Scientist: The target is an MSP domain-containing protein from Cellvibrio: MEGTNTAVVGIALDKTGMPKETVREVVLFPGQRVVFAGPDEFVIVFKNKKTPSRKIENPSVNGVVVINVPVGIIEQPAFTEEFRKNNALRFEYAIRANGKELDPPMIIKRN

The starting design is a 74-residue minibinder: SVKERIRRILREIAEDLGILFYQSEEISVEDTAKNLIKALKFFIEEERNERRRRLLERNLETAETLLRILEAMN

Structure prediction before any mutation:
């Protein structure tokens, strides 16, 4: 495997079952894949109906959620103005487990 | 310490496989190992290249051994 197209983000729970802050933010590039790996059951939920992929709610399968960032995401009509203004796209998401959630941002930047 | 050496080994496993592993330092080395193991199992299931799958499997075995060591320390 030469350069990496896949990032792995680890998720843990604190003593109360609350998702712990795992990273301050996840930074990805178009065409990358992020694999969230954590407790057996958790959900990645994108907020404000704004998602880098096709789904708002992304429940885990065997402790894993996979999010694919389309290679052409910065050219999609929905995102071109935001990227032009900010040189980045911002997707707010929640990590939900045990009825609790933690809300880190996902940032997409040009490589 | 043994736990910090194991954390470094887990990081090296990800690096050798070309995996960008984002894990907070506040997360225990036990949970770090568990998370890496889950990711490796996912990668093994999707991998079509036999040589790469075997590399993933060898590293999974190592990670599982390290987790057993961590659990024995408690």
């Amino acid at each position: 495997m030469e350069g990496t197209n896949t990032a792995v983000v680890g998720i843990a729970l604190d003593k109360t079952g609350m998702p712990k802050e795992t990273v301050r933010e996840v930074v990805l590039f178009p065409g990358q894949r992020v694999v969230f790996a954590g407790p057996d059951e958790f959900v990645i939920v994108f907020k404000n109906k704004k998602t880098p992929s096709r789904k708002i709610e992304n429940p885990s399968v065997n402790g894993v959620v996979v999010i694919n960032v389309p290679v052409g995401i910065i050219e999609q009509p929905a995102f071109t103005e935001e990227f032009r203004k900010n040189n980045a796209l911002r997707f707010e998401y929640a990590i939900r487990a045990n009825g609790k959630e933690l809300d880190p941002p996902m940032i997409i930047k040009r490589n | 310490s043994v736990k910090e050496r194991i954390r470094r080994i887990l990081r090296e496993i990800a690096e050798d496989l070309g995996i960008l592993f984002y894990q907070s330092e506040e997360i225990s080395v036990e949970d770090t190992a568990k998370n890496l193991i889950k990711a490796l199992k996912f990668f093994i299931e999707e991998e079509r290249n036999e040589r790469r799958r075997r590399l993933l499997e060898r590293n999974l075995e190592t990670a599982e051994t390290l987790l057993r060591i961590l659990e024995a320390m408690n």

Where do they meet?

Colleague: A binder loop, positions 19 to 27, runs along a target strand, pairing backbones with target T6, V8 and G10. The binder's second helix covers target V8, A12, V35, A37, V64 and V66, and forms salt bridges with target D40 and R33. All structures and binding changes here are computed, not measured.

Scientist: Take L to R at binder position 17 and D to M at 31. L17, in the first helix, has no stable contact; D31, in the second, touches target A12. Is that a predicted improvement in binding?

Colleague: No, a regression. R17 grazes target G3, M31 still meets target A12, and binder Q23 leaves target G10. The longer side chains apparently add little, so the start remains the working design.

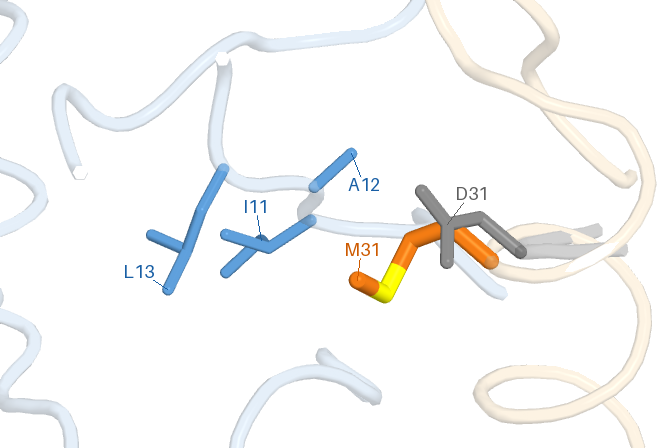
D to M at position 31, with the old side chain gray, the new one orange, and target I11, A12 and L13 blue. Here and below, any dashes link polar atoms that lie close in one sampled model; the description keeps to bonds found in a majority of the models.

Scientist: Consider Q to R at position 23 and N to R at 35. Both originals touch target G10; N35, on the second helix, also meets target A37 and hydrogen-bonds to target I11's backbone. What's the predicted effect on binding?

Colleague: Strongly negative. Neither arginine can be placed reliably, so no contacts explain it. They may be too large to lie against the strand.

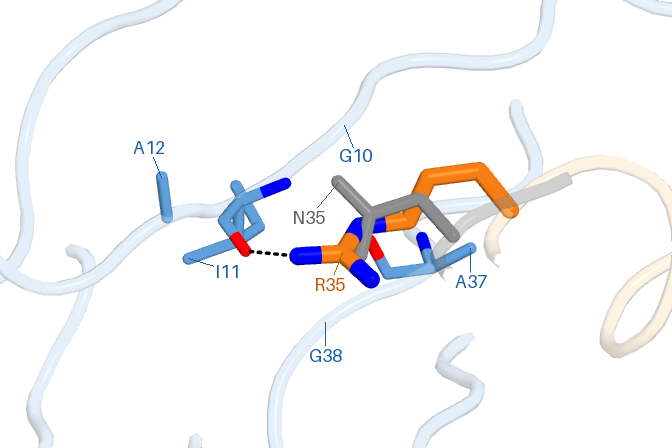
N to R at position 35, with target G10, I11 and A37.

Scientist: Take S to L at position 24 and E to R at 46. S24 touches target T22 and pairs with its backbone; E46, on the second helix, forms the salt bridge with target R33. Is the modelled association less stable?

Colleague: Yes, less stable. L24 keeps the backbone bond and adds target E21 and V23, but R46 has no lasting partner. Placing a positive charge near target R33 may contribute.

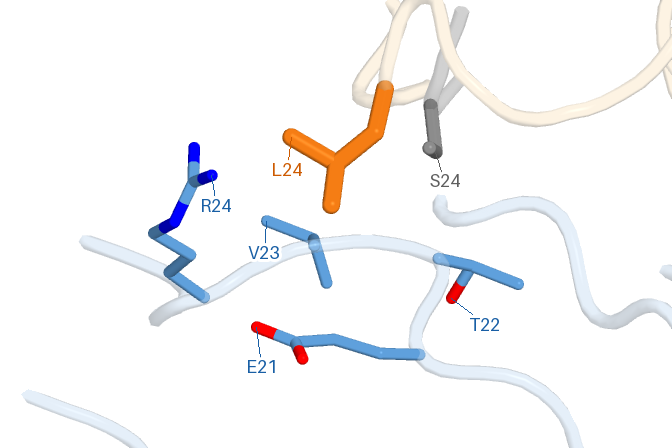
S to L at position 24, with target E21, T22 and V23.

Scientist: What about L to K at position 20 and Y to H at 22? L20 pairs backbones with target T6 and V8 and touches A7. Y22 pairs with target V8 and G10 and touches V9 and V23. Does this strengthen or weaken the predicted complex?

Colleague: Strengthens it, and this mutant becomes the working design. K20 keeps only the bond to target V8, H22 only its backbone bonds, and binder S24 gains a bond to target E21's backbone. With so much contact lost, the gain has no clear explanation.

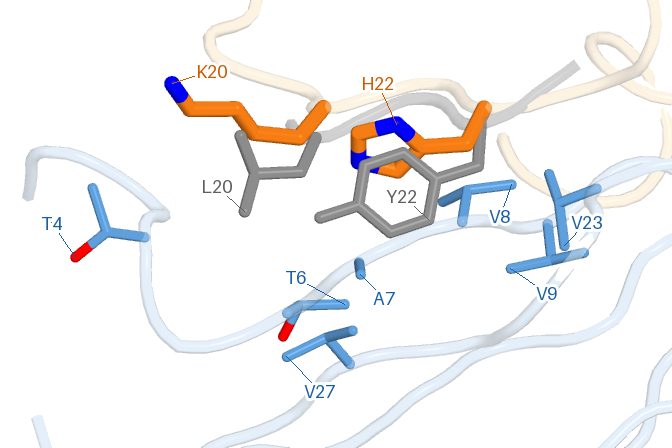
Y to H at position 22 and L to K at 20, with target T6, A7, V8 and V9.

Scientist: Now I to Y at position 27 and N to Y at 35. I27 rests against target I11, A12 and T22, while N35 meets target G10, I11 and A37. Is binding expected to improve?

Colleague: No, it regresses. Y27 bonds to target G10's backbone and touches A12, K20 and T22 there. Y35 loses the bond to target I11, and binder H22 loses its strand pairing. The rings may displace the loop.

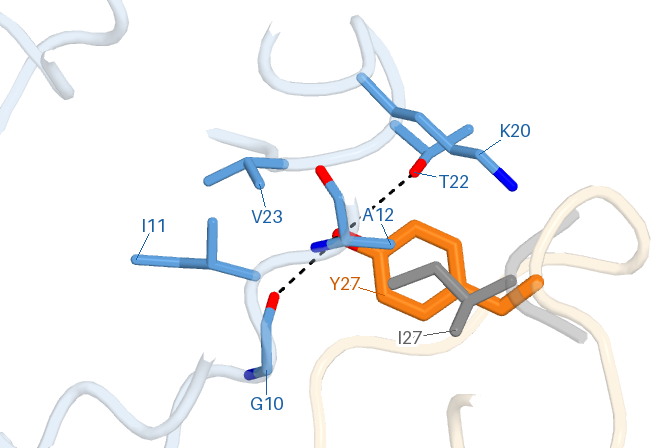
I to Y at position 27, with target G10, A12, K20 and T22.

Scientist: Try S to P at position 24 and F to Y at 42. S24 bonds to target E21 and T22; F42, on the second helix, lies against target R33, V35, V64 and V66. What's the computed effect on binding?

Colleague: Very negative. P24 touches target T22 but loses the hydrogen bonds, while Y42 keeps the valines and bonds to target R33. Proline's missing backbone NH could be responsible, as could a hydroxyl beside a greasy patch.

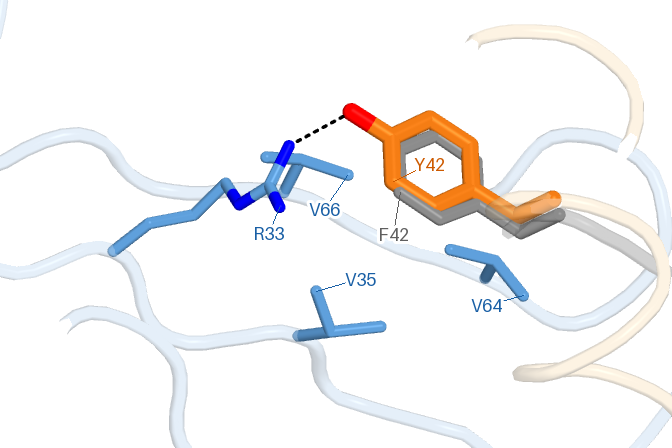
F to Y at position 42, with target R33, V35, V64 and V66.

Scientist: Take S to L at position 24 and E to L at 46, replacing the partners of target E21, T22 and R33. Does the predicted association become less stable?

Colleague: Yes, much less. L24 touches target T22 without hydrogen bonding, and L46 only brushes target M1 and R33. Losing polar interactions at both sites probably hurts, though their shares can't be separated.

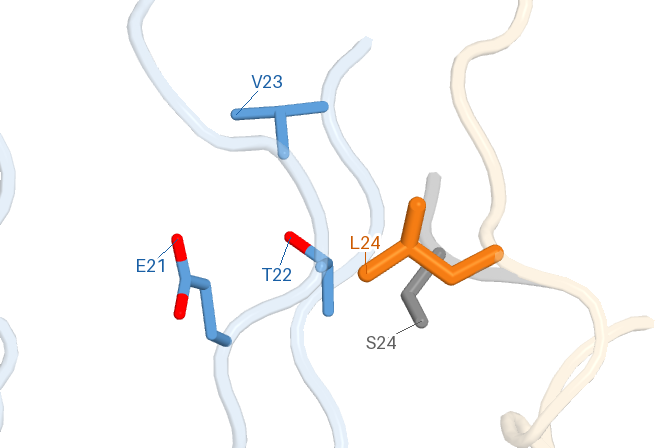
S to L at position 24, with target E21, T22 and V23.

Scientist: In the loop, consider E to R at position 26 and I to L at 27. E26 grazes target K20; I27 meets target I11, A12 and T22. Is the modelled complex stronger or weaker?

Colleague: Weaker. R26 forms a salt bridge with target E21, and L27 touches target A12 and K20, but binder Q23, S24 and K38 each lose contact. The new bridge apparently doesn't repay the altered fit.

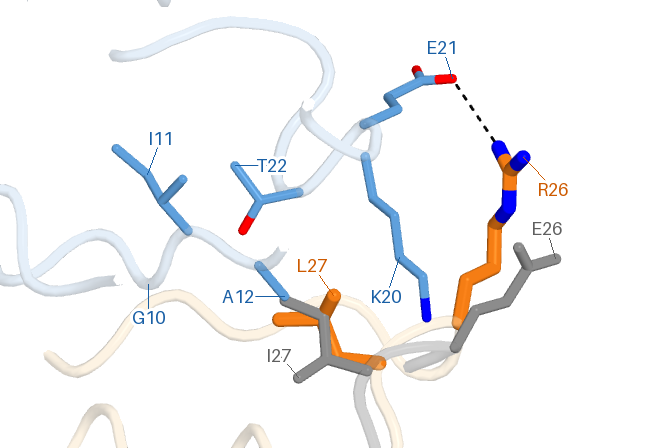
I to L at position 27 and E to R at 26, with target A12, K20, E21 and T22.

Scientist: Try K to I at position 20 and H to L at 22. Both originals pair backbones with target V8, and H22 also with target G10. Does predicted binding improve?

Colleague: No, it's neither better nor worse, so the working design stays. Those bonds persist, I20 adds target T4 and A7, and L22 adds target V9. Extra hydrophobic contact alone seems insufficient here.

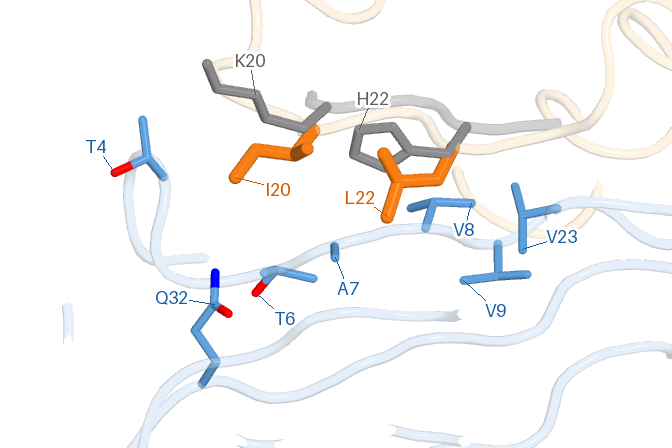
H to L at position 22 and K to I at 20, with target T4, A7, V8 and V9.

Scientist: Now H to F at position 22 and R to E at 58. H22 pairs with target V8 and G10; R58, in the third helix, has no regular target partner. What's the predicted effect on binding?

Colleague: Positive. Both mutations enter the working design. F22 lies against target A7 and V23, and its backbone bonds to target V8 and T22. Binder Q23 loses its contact, and S24 and N35 lose bonds to target E21 and I11. The ring may seat the loop better, but E58, though also without a partner, could contribute through charge.

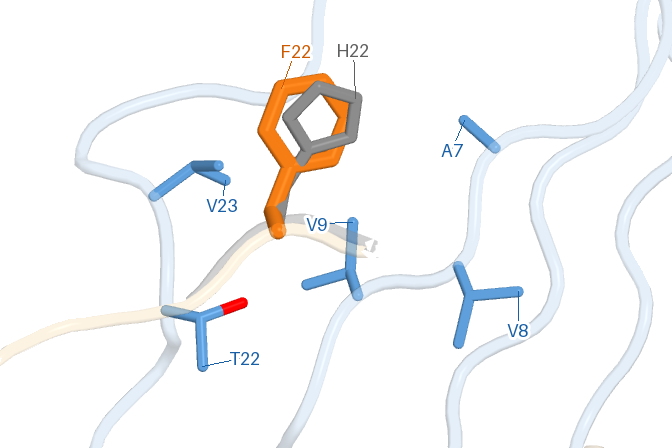
H to F at position 22, with target A7, V8, T22 and V23.

Scientist: Take F to P at position 22 and I to V at 27. F22 meets target A7, V8, T22 and V23; I27 touches target A12 and T22. Is the computed association less stable?

Colleague: No, stability is about the same, and neither is kept. P22 retains only target V23, V27 preserves isoleucine's contacts, and binder K20 gains a backbone bond with target T6, which may compensate.

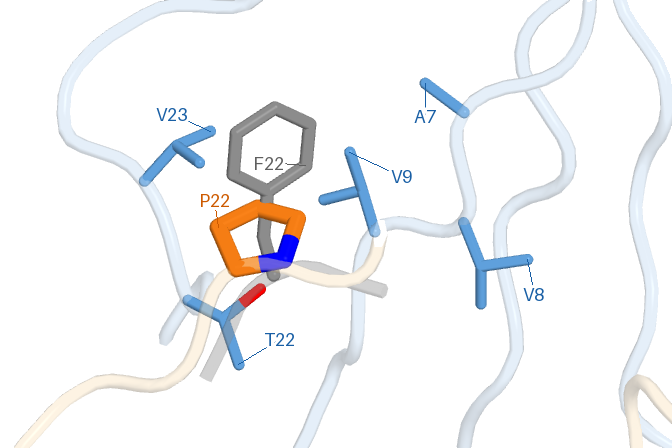
F to P at position 22, with target A7, V8 and V23.

Scientist: Consider S to L at position 24 and K to H at 38. S24 touches target T22. K38, on the second helix, bridges to target D40, bonds to G38's backbone and touches G63. Does that strengthen or weaken the predicted complex?

Colleague: Weakens it greatly. L24 pairs with target T22, and H38 trades the salt bridge for a hydrogen bond. Binder F22 and F43 also lose contacts. Mostly neutral histidine may suit target D40 poorly, although every mutant containing L24 has fared worse too.

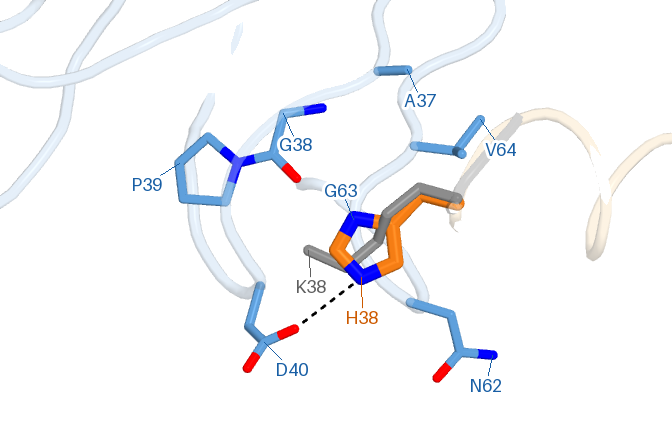
K to H at position 38, with target G38, D40, N62 and G63.

Scientist: Try F to L at position 43 and E to A at 46. From the second helix, F43 covers target T6, V8 and V35, and E46 bridges to target R33. Is this a predicted improvement?

Colleague: No, binding is expected to be similar, and the working design stands. L43 and A46 only skim the target, while binder K20 gains a bond to target T6 and binder F22 shifts from target A7 to V9. This end of the helix seems tolerant, so the lost bridge alone may not explain the earlier setbacks.

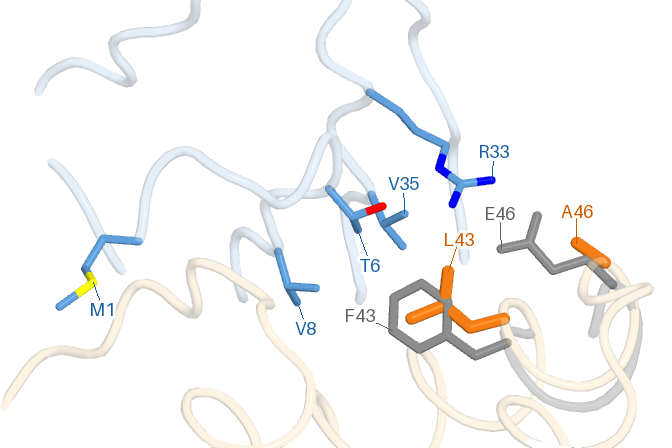
F to L at position 43 and E to A at 46, with target T6, V8, R33 and V35.

Scientist: Now G to W at position 18 and N to Y at 35. Loop residue G18 grazes target G3 and T4; N35 touches target G10 and A37. What's the modelled effect on binding?

Colleague: Sharply negative. W18 gains nothing. Y35 adds target I11, A12 and G38, but binder F42 loses target V35. Tyrosine may prop the helix away, or the loop may need glycine's flexibility.

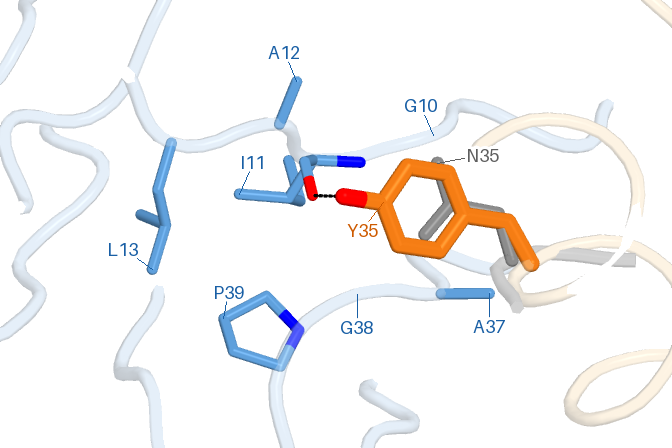
N to Y at position 35, with target G10, I11, A12 and A37.

Scientist: Take F to V at position 22 and N to F at 35. F22 lies against target A7 and V23, and N35 against target G10 and A37. Is the predicted association less stable?

Colleague: Yes, far less. V22 touches target V9 and V23. F35 adds target I11 and A12, while binder I27 and D31 both lose that alanine. The ring probably crowds out its neighbors.

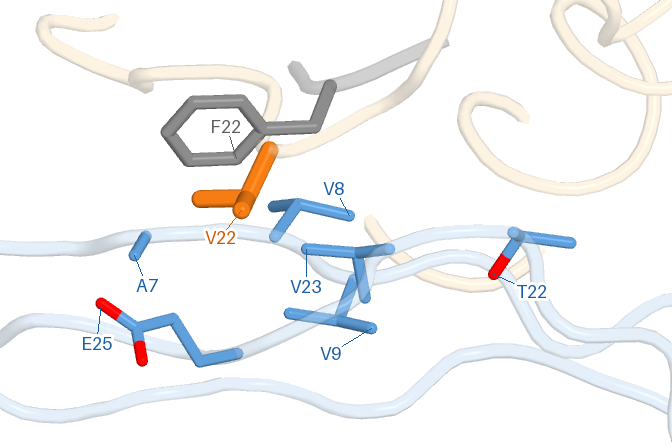
F to V at position 22, with target V8, V9 and V23.

Scientist: Consider N to Y at position 35 and K to R at 38. N35 meets target G10 and A37; K38 meets target G38, D40 and G63. Does this strengthen or weaken the computed complex?

Colleague: Weakens it substantially. Y35 again spreads onto target I11, A12 and G38, and R38 keeps the salt bridge while adding target N62 and V64. These contacts don't explain the drop, but bulk at 35 is a recurring suspect.

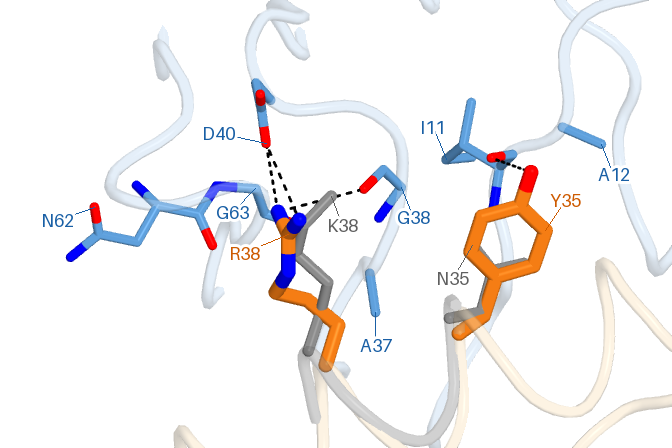
K to R at position 38 and N to Y at 35, with target I11, A37, D40 and N62.

Scientist: Try F to Q at position 22 and A to V at 39. F22 rests against target A7 and V23; A39, on the second helix, against target V8. Is binding predicted to improve?

Colleague: No, it worsens. Q22 makes only backbone bonds, to target V8 and G10. V39 still touches target V8, but binder N35 and F43 lose target G10 and V35, respectively. Since position 22 accepts varied residues, valine may be nudging the helix, though neither mutation is isolated.

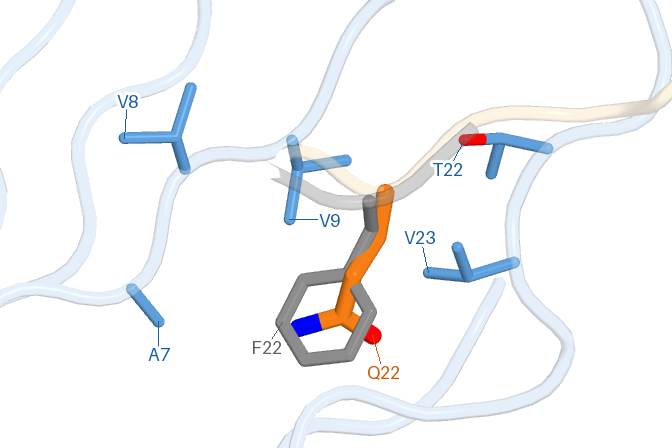
F to Q at position 22, with target A7, V8 and V23.

Scientist: Which design comes out best overall?

Colleague: The one carrying L to K at position 20, Y to F at 22 and R to E at 58. Its modelled interface is confident, and it is predicted to bind far better than the start: SVKERIRRILREIAEDLGIKFFQSEEISVEDTAKNLIKALKFFIEEERNERRRRLLEENLETAETLLRILEAMN

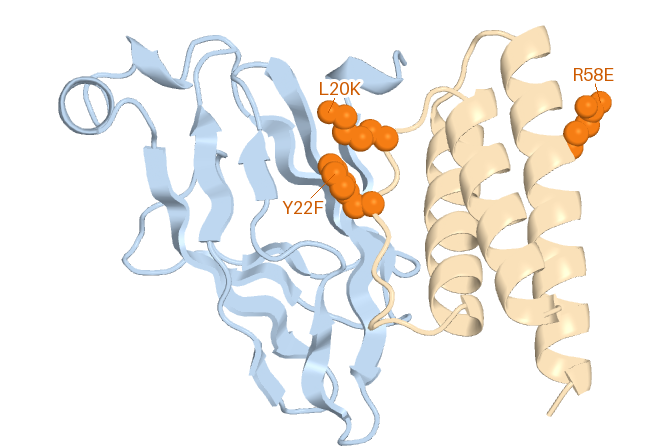
The final complex, with the target pale blue, the binder pale orange and side chains that differ from the start as orange spheres.

Scientist: What does this target want from a binder?

Colleague: The predictions favor a loop that pairs backbones with the strand around target V8, alongside a close-fitting helix. In the binder's loop, they favor K20 and F22, though both positions allow alternatives, a small polar S24, and isoleucine or valine at 27 against target A12 and T22. Binder I19, F21 and a small A39 supply hydrophobic cover for target V8. The helix does best with a compact N35, a positive K38 facing target D40, and a nonpolar F42 over the target's valines; binder F43 and E46 appear more negotiable.

Because the mutations come in pairs, these assignments are inferences. The predictions argue most consistently against large residues at 35 and leucine or proline at 24, and they give no reason to add contacts at the cost of the existing fit.